The surface to be covered here is a ridged face on a proteasome beta subunit from Spirotrichea: two helical stretches joined by a short loop, greasy at one end and charged at the other. Beta subunits like this one build the inner rings of the proteasome, the cell's protein-degrading machine. The binder is a small helical protein of 86 residues, and its first helix lies along that face.

Everything said below about structure or binding is computed: the complexes are predicted models, judged at their interface, and nothing here is a laboratory measurement.

Target sequence: MDSIFGICGKDWVVVACDTAVNRSIFTLKHDDDKILSLNTNKVLACSGEQTDRYQFSNYIQKNLELQAYLTGHELSIEASAQYMRTELAKALRKAPYQVNCLIGGFDHLNGEAKLFWMDYFGTLQQVTKGAHGYAGYFVNSVLDNNYQVNMTLEDGINTLKKCIVELKTRFIMNQPTFIGKIVTKEGIRVINLTE
Starting binder sequence: SRALKKLKTNLELANFYLSLALYGDDDDEDVLEIVDELMEEAKENRKELLKEIKDNDEDDELIEMLDNYFKIIQEDKERFKRKKRR

On the target, the greasy end includes Leu64, Leu66, Leu70 and Leu75, with the polar Asn63 and Gln67 among them. Ala79, Gln82 and Tyr83 form the middle. Beyond them come Thr86 and Glu87, then a basic cluster of Lys90, Arg93 and Lys94.

In the starting model, the binder's helix 1 does most of the work. Thr9, Glu12, Leu13, Phe16, Tyr17, Leu20 and Tyr23 all face the target. Asp28, in the loop after helix 1, pairs with Lys90; Asp30 and Ile34, on helix 2, meet Lys90 and Thr86. This design is our first baseline. Each round changes the current baseline, and a variant replaces it only if it is predicted to do better.

**Round 1: p.Gly24Lys + p.Asp30Glu**

The effect of p.Gly24Lys + p.Asp30Glu on binding is predicted to be favorable, and the pair becomes the new baseline. Residue 24 lies near the end of helix 1, where glycine offers little more than a graze against target Leu70; lysine hydrogen-bonds to target Asn63. On helix 2, Asp30 rests against target Lys90, and Glu30 keeps that contact while adding a salt bridge to target Arg93. A likely reason is that both new side chains reach polar or charged partners, though the round cannot divide the credit.

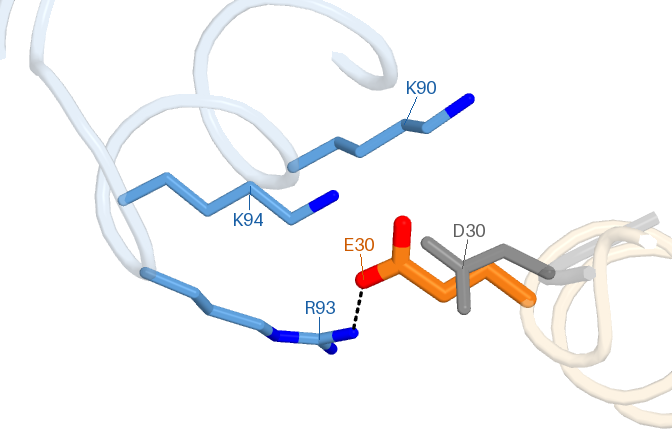
Close-up of p.Asp30Glu, with the old side chain in gray, the new one in orange, and target residues Lys90, Arg93 and Lys94 in blue. The close-ups each come from a single predicted structure, whose polar contacts are dashed; the text goes by what most predictions agree on, which may be fewer bonds.

**Round 2: p.Phe16Gln + p.Ala21Gly + p.Arg85Asn**

Tagged p.Phe16Gln + p.Ala21Gly + p.Arg85Asn, the binder is now predicted to bind the target far less readily, so the baseline stands. Phe16 sits mid-helix 1, in a pocket made by target Asn63, Leu64, Gln67, Leu75 and Tyr83. Gln16 touches only Gln67 and Tyr83. Residues 21 and 85 have no steady target contact before or after, which makes position 16 the leading suspect without proving it. The inference is that a polar amide replaces a greasy ring poorly here.

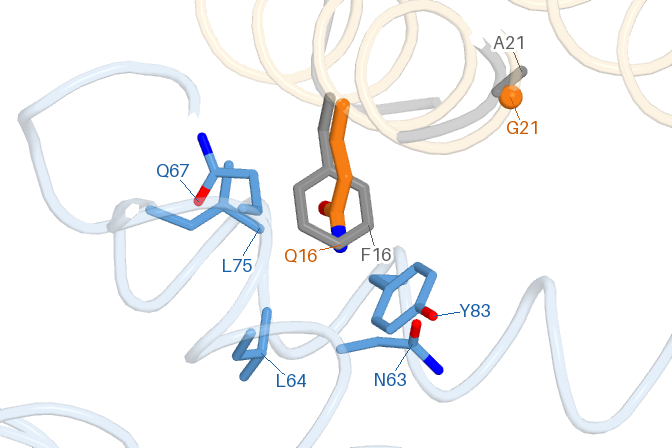
Close-up of p.Phe16Gln + p.Ala21Gly, with target residues Asn63, Leu64, Gln67, Leu75 and Tyr83.

**Round 3: p.Glu12Met + p.Lys24Asn + p.Ile34Trp**

Affinity of the binder for the target following p.Glu12Met + p.Lys24Asn + p.Ile34Trp, with the baseline as reference, is predicted to decrease sharply; the variant is dropped. In the baseline, Glu12 on helix 1 hydrogen-bonds to target Ser76, including its backbone, and lies against Leu75 and Ala79. Lys24 bonds to Asn63, and Ile34 on helix 2 touches Thr86. The model of the variant is too uncertain for its new contacts to be read. Methionine cannot replace glutamate's charged hydrogen-bonding group, a plausible part of the loss, but three mutations share the blame.

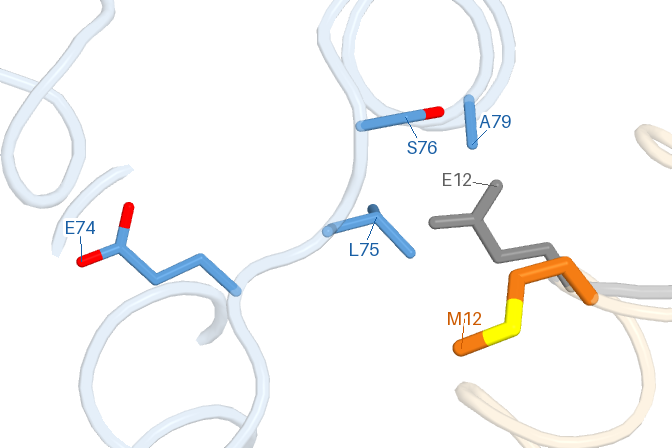
Close-up of p.Glu12Met, the variant laid onto the earlier design's pose, with target residues Glu74, Leu75, Ser76 and Ala79.

**Round 4: p.Tyr23Trp + p.Glu30Asp**

The effect of p.Tyr23Trp + p.Glu30Asp on binding is predicted to be neutral, and the baseline is kept. Tyr23, late in helix 1, lies on target Leu66 and Leu70, and tryptophan covers the same two leucines. At position 30, aspartate still touches Lys90 but pairs with target Lys94 instead of Arg93. The likely reading is that like replaces like: one large aromatic for another, one acid for another.

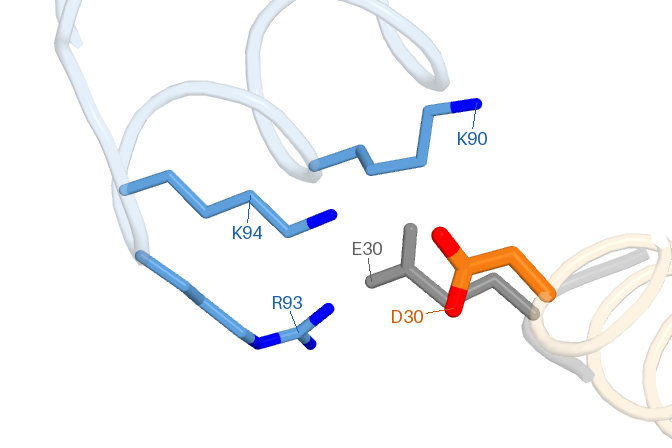
Close-up of p.Glu30Asp, with target residues Lys90, Arg93 and Lys94.

**Round 5: p.Phe16Lys + p.Leu20Phe**

Tagged p.Phe16Lys + p.Leu20Phe, the binder is now predicted to bind the target far less readily, and it is not carried forward. Phe16 and Leu20 are neighbors on the same side of helix 1. Phe16 fills the pocket around Leu64 and Leu75, while Leu20 covers target Asn63, Leu66 and Gln67. The variant's placement is too unsure to show what replaces these contacts. A charged lysine is probably a poor tenant for a greasy pocket; whether Phe20 adds to the harm stays open.

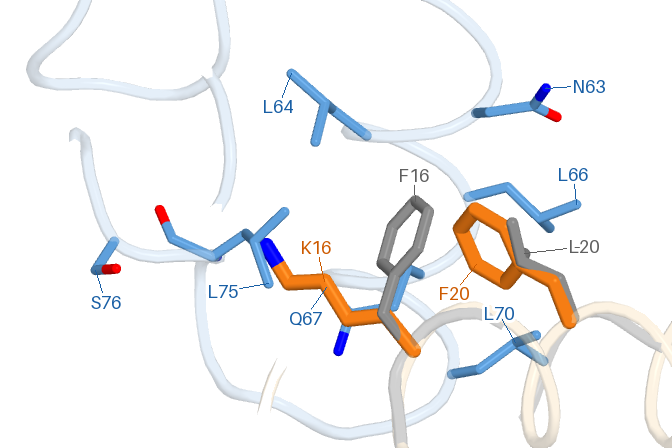
Close-up of p.Phe16Lys + p.Leu20Phe, the variant laid onto the earlier design's pose, with target residues including Asn63, Leu64, Leu66, Gln67 and Leu75.

**Round 6: p.Glu12Asp + p.Leu20Pro**

Affinity of the binder for the target following p.Glu12Asp + p.Leu20Pro, with the baseline as reference, is predicted to decrease greatly, so the baseline remains. Asp12 loses both hydrogen bonds to Ser76 and only grazes Leu75, and Pro20 has no steady contact. The whole binder shifts: Ser19 now bonds to target Gln67, but Lys24 loses Asn63 and Asp28 loses its salt bridge with Lys90. Proline commonly disrupts the interior of a helix, which may explain the shift, although the shorter acid at position 12 changes too.

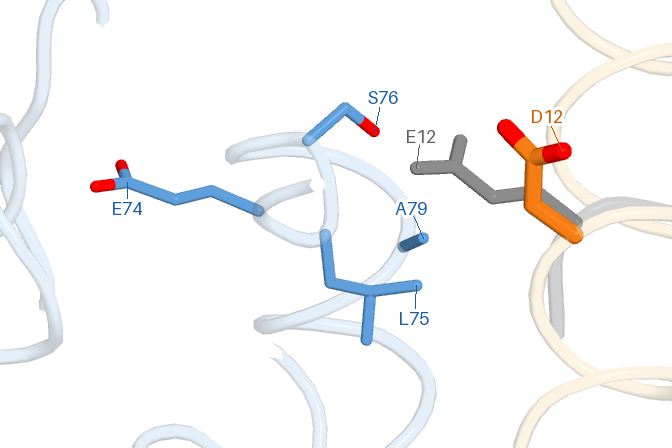
Close-up of p.Glu12Asp, with target residues Glu74, Leu75, Ser76 and Ala79.

**Round 7: p.Arg2Lys + p.Lys5Asn**

The effect of p.Arg2Lys + p.Lys5Asn on binding is predicted to be favorable, and this variant becomes the baseline. Both residues are at the start of helix 1, and neither has a steady contact with the target before or after the change. The first mutation keeps a positive charge; the second removes one. The contacts do not explain the gain, and it is better to say so than to invent a mechanism.

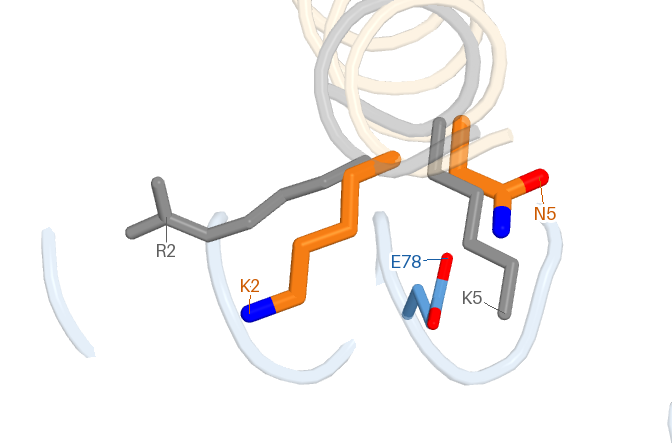
Close-up of p.Arg2Lys + p.Lys5Asn, with target residue Glu78.

**Round 8: p.Ser19Thr + p.Asp26Glu + p.Ile72Lys**

Tagged p.Ser19Thr + p.Asp26Glu + p.Ile72Lys, the binder is now predicted to bind the target more readily, and it takes over as the baseline. Ser19, on helix 1, only brushes target Leu70 and Thr71; Thr19 settles firmly against Leu70. Threonine's extra methyl group plausibly suits that leucine. Residue 26 in the loop and residue 72 on helix 3 touch nothing on the target in either version, so any part they play is not visible in the contacts.

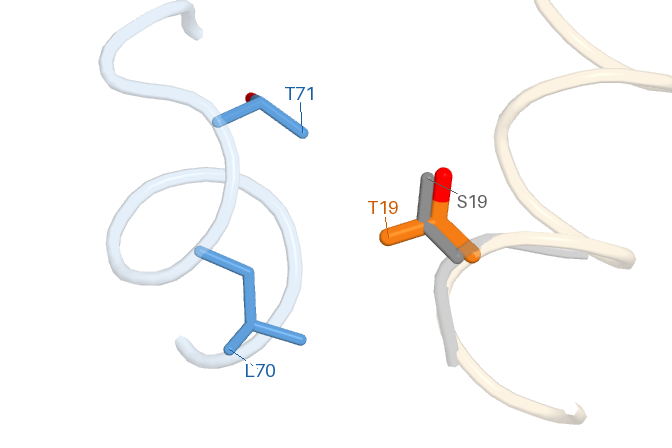
Close-up of p.Ser19Thr, with target residues Leu70 and Thr71.

**Round 9: p.Phe16Val + p.Tyr17Val**

Affinity of the binder for the target following p.Phe16Val + p.Tyr17Val, with the baseline as reference, is predicted to decrease sharply; the baseline is unchanged. Val16 still reaches Gln67, Leu75 and Tyr83 but gives up Asn63 and Leu64. Next to it on helix 1, Tyr17 had lain against target Tyr83, Thr86 and Glu87, with a hydrogen bond to Glu87; Val17 holds none of these. Leu20 gains Tyr83, evidently too little to compensate. The inference is one of size: valine is greasy, but much smaller than either ring.

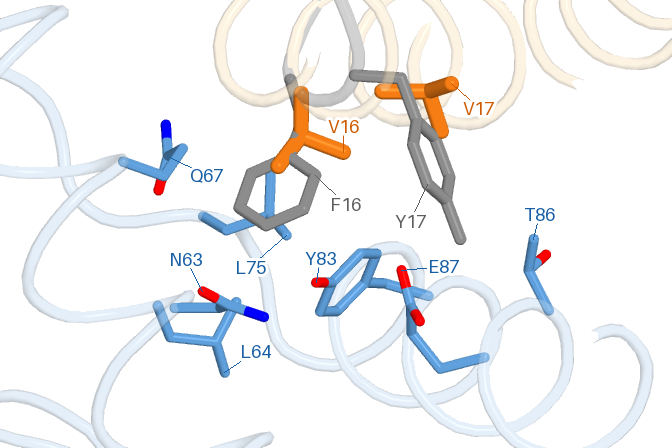
Close-up of p.Phe16Val + p.Tyr17Val, with target residues Asn63, Leu64, Gln67, Leu75, Tyr83, Thr86 and Glu87.

**Round 10: p.Thr9Met + p.Glu12Thr + p.Tyr17Arg**

The effect of p.Thr9Met + p.Glu12Thr + p.Tyr17Arg on binding is predicted to be strongly detrimental, and the variant is set aside. Three contact residues of helix 1 change at once. Thr9 touches target Glu78, Ala79 and Gln82; Glu12 holds Ser76; Tyr17 holds Glu87. The modelled pose is too uncertain to show what the newcomers do. Losing the acid at 12 and the aromatic ring at 17 may both matter, but nothing here separates them.

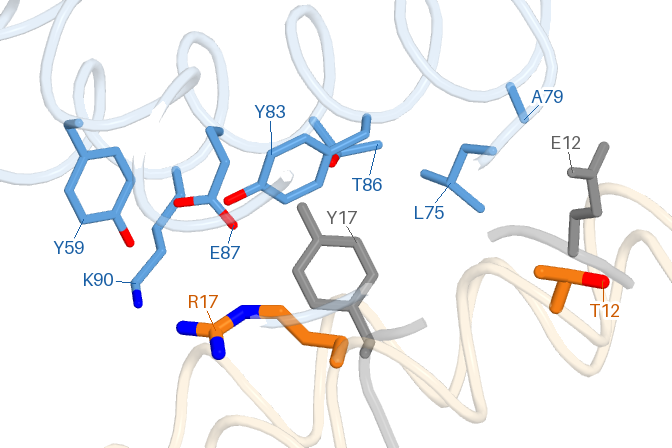
Close-up of p.Glu12Thr + p.Tyr17Arg, with target residues including Leu75, Ala79, Tyr83, Thr86, Glu87 and Lys90.

**Round 11: p.Leu13Ile + p.Tyr17Ser**

Tagged p.Leu13Ile + p.Tyr17Ser, the binder is now predicted to bind the target far less readily, and the baseline stays. Leu13, on helix 1, lies against target Gln82 and Tyr83; Ile13 keeps Gln82 but trades Tyr83 for Ala79. Ser17 has no steady contact at all, so Tyr83, Thr86 and Glu87 lose their partner at that position. Serine is probably just too small to cover the ground of a tyrosine, though the change at 13 may contribute.

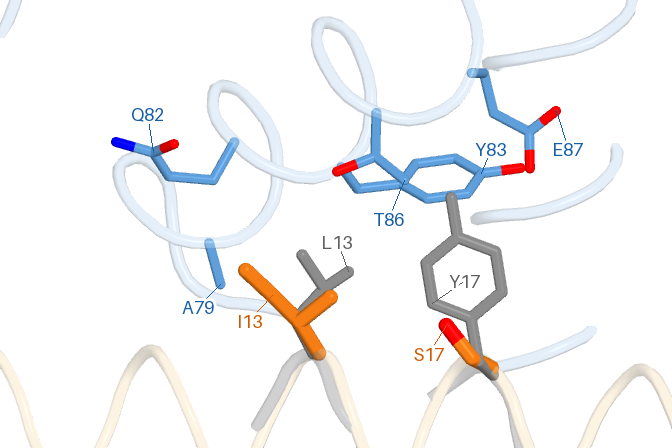
Close-up of p.Leu13Ile + p.Tyr17Ser, with target residues Ala79, Gln82, Tyr83, Thr86 and Glu87.

**Round 12: p.Thr9Gln + p.Leu13Ala**

Affinity of the binder for the target following p.Thr9Gln + p.Leu13Ala, with the baseline as reference, is predicted to decrease greatly, so nothing is carried forward. Thr9 and Leu13 sit one helical turn apart, and both touch target Gln82. The variant's pose cannot be trusted, so its contacts stay unknown. Alanine offers much less greasy surface than leucine, a reasonable suspicion for part of the loss; the share of Gln9 is unresolved.

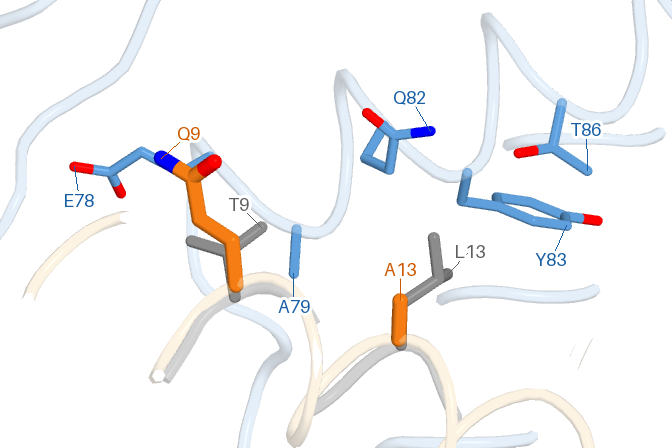
Close-up of p.Thr9Gln + p.Leu13Ala, with target residues Glu78, Ala79, Gln82, Tyr83 and Thr86.

**Round 13: p.Tyr17Lys + p.Asp28Gln**

The effect of p.Tyr17Lys + p.Asp28Gln on binding is predicted to be strongly detrimental, and the baseline holds. Lys17 loses tyrosine's contacts and brings a positive charge close to target Lys90, so repulsion is a likely contributor. Asp28 by now only grazes Lys90, and Gln28 does not touch the target steadily. Elsewhere, Asn5 gains a hydrogen bond to target Asn110 and Leu13 gains Ala79, while Thr9 loses Glu78, Leu20 loses Gln67 and Glu30 loses Lys90.

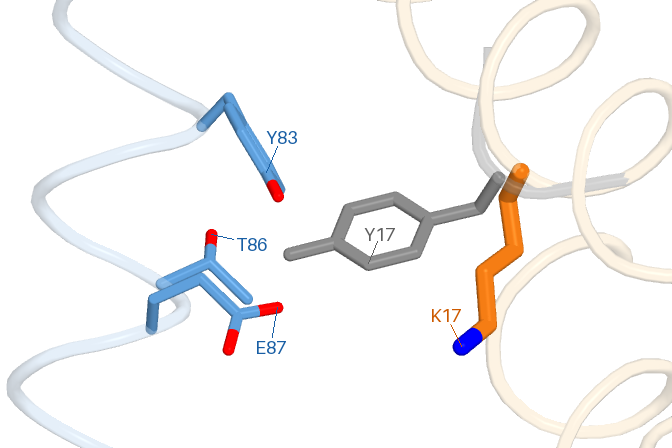
Close-up of p.Tyr17Lys, with target residues Tyr83, Thr86 and Glu87.

**Round 14: p.Thr9Tyr + p.Tyr23Met + p.Glu30Asp**

Tagged p.Thr9Tyr + p.Tyr23Met + p.Glu30Asp, the binder is now predicted to bind the target less readily, a plain loss rather than a drastic one, and the baseline stays. Tyr9 gains hydrogen bonds to target Asp107, Asn110 and Lys114 and touches Ser76, but leaves Ala79 and Gln82. Met23 keeps Leu70 and loses Leu66. Asp30 preserves both the Lys90 contact and the Arg93 salt bridge. New hydrogen bonds evidently do not guarantee a gain; the bulk of Tyr9 may cost the snug fit of threonine, but Met23 is also a candidate.

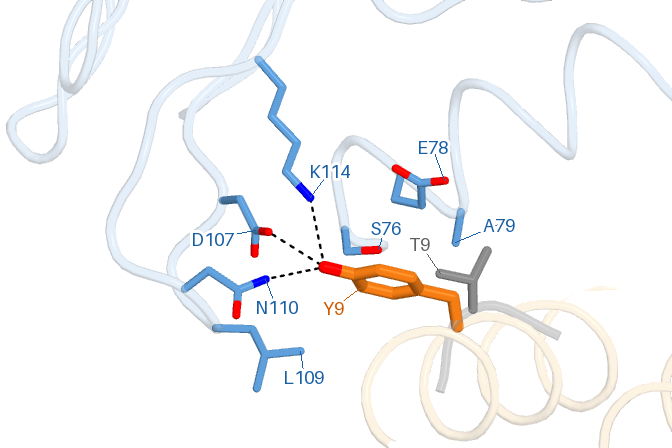
Close-up of p.Thr9Tyr, with target residues including Ser76, Glu78, Ala79, Asp107, Asn110 and Lys114.

**Round 15: p.Leu13Ala + p.Phe16Glu**

Affinity of the binder for the target following p.Leu13Ala + p.Phe16Glu, with the baseline as reference, is predicted to decrease sharply, and the variant is rejected. Both residues lean on target Tyr83 from helix 1, and Phe16 also fills the pocket between Leu64 and Leu75. The variant has no dependable pose. A negative charge is likely to be unwelcome among those leucines, while the trimmed side chain at 13 may add to the damage.

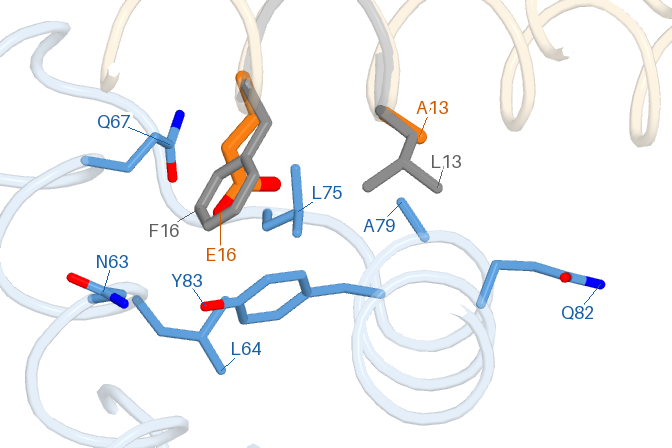
Close-up of p.Leu13Ala + p.Phe16Glu, the variant laid onto the earlier design's pose, with target residues Asn63, Leu64, Gln67, Leu75, Ala79, Gln82 and Tyr83.

**Round 16: p.Leu20Tyr + p.Lys24Glu**

The effect of p.Leu20Tyr + p.Lys24Glu on binding is predicted to be strongly detrimental, and the baseline is kept. Tyr20 holds on to target Leu66 but loses Asn63 and Gln67. Glu24, one turn further along helix 1, gives up lysine's hydrogen bond to Asn63 and merely skims Leu66. Asn63 therefore loses two partners at once. Tyrosine's larger, more polar side chain probably fits leucine's place badly, but the round does not isolate it.

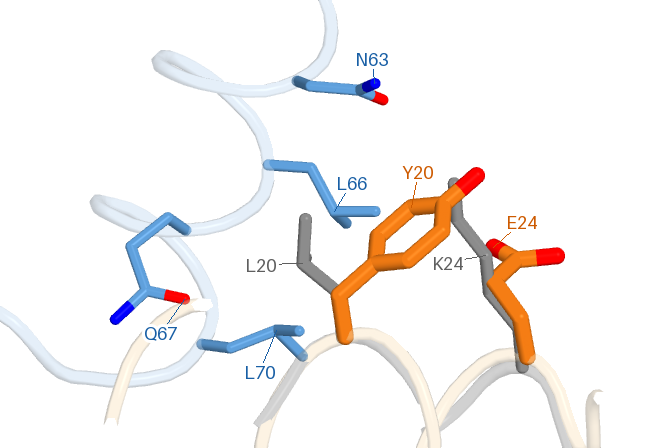
Close-up of p.Leu20Tyr + p.Lys24Glu, with target residues Asn63, Leu66, Gln67 and Leu70.

**Round 17: p.Leu13Ile + p.Phe16Tyr**

Tagged p.Leu13Ile + p.Phe16Tyr, the binder is now predicted to bind the target far less readily, and the baseline is retained. Tyr16 keeps every contact of Phe16 and even adds a hydrogen bond to target Tyr83. Ile13 again swaps Tyr83 for Ala79. On paper this looks like a modest rearrangement, and the contacts do not account for so large a loss. Either mutation could be responsible.

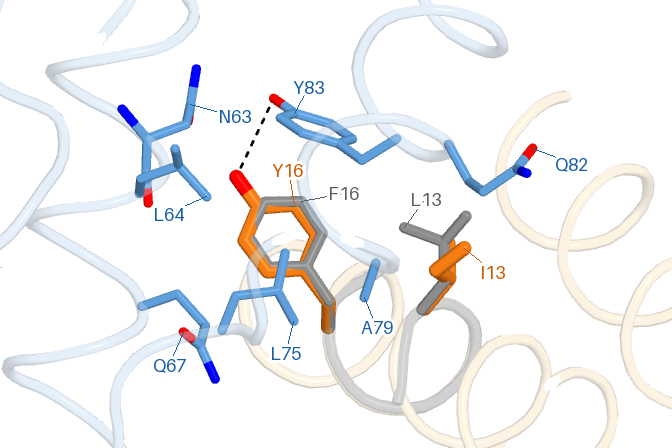
Close-up of p.Leu13Ile + p.Phe16Tyr, with target residues Asn63, Leu64, Gln67, Leu75, Ala79, Gln82 and Tyr83.

**The best design and what the target wants**

The best design overall is the baseline set in round 8. It differs from the start by p.Arg2Lys + p.Lys5Asn + p.Ser19Thr + p.Gly24Lys + p.Asp26Glu + p.Asp30Glu + p.Ile72Lys, and is predicted to bind far better than the starting design.

Final binder sequence: SKALNKLKTNLELANFYLTLALYKDEDDEEVLEIVDELMEEAKENRKELLKEIKDNDEDDELIEMLDNYFKKIQEDKERFKRKKRR

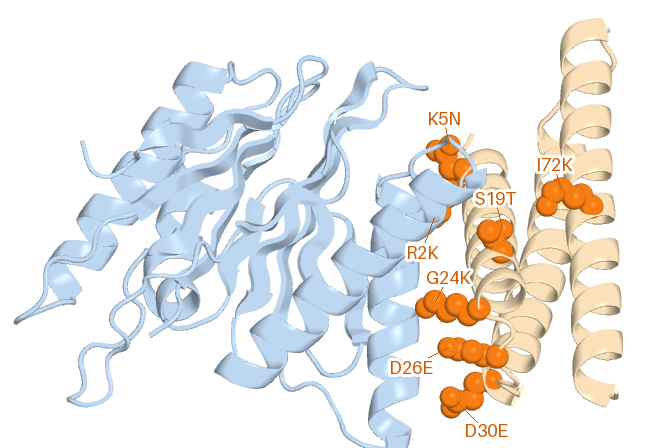
The whole final complex, with the target in pale blue, the binder in pale orange, and the side chains that differ from the start as orange spheres.

The predictions favor a binder whose first helix carries the interface. At its center, position 16 wants phenylalanine for the pocket around target Leu64, Leu75 and Tyr83. Glutamine, lysine, valine, glutamate and tyrosine all accompany large predicted losses, with the tyrosine case clouded by its partner mutation. Position 17 wants tyrosine, which covers Tyr83 and Thr86 and bonds to Glu87; valine, arginine, serine and lysine all come with large losses, always alongside other changes.

Leucine is favored at 13 and 20. Isoleucine and alanine at 13, and phenylalanine, proline and tyrosine at 20, appear only in variants that fare far worse, though never alone. Position 12 wants glutamate, whose reach and charge suit Ser76; methionine, aspartate and threonine there all coincide with large losses. Threonine serves well at 9, against Ala79 and Gln82, and larger replacements have not helped.

The edges are more forgiving. Position 23 seems to want a broad aromatic over Leu66 and Leu70, with tyrosine and tryptophan about equal. Position 30 wants an acid facing Lys90, Arg93 and Lys94, and glutamate and aspartate both manage. Lysine at 24, bonding to Asn63, and threonine at 19, against Leu70, belong to variants that improve, though each arrives with company.

What to avoid follows from this: charged or polar groups in the leucine-lined pocket, small side chains where tyrosine lies, extra positive charge near Lys90, and proline within helix 1. Two cautions remain. Some gains come from residues that never touch the target, and a variant can keep or add contacts and still be predicted to do worse. Counting contacts is a guide, not a verdict.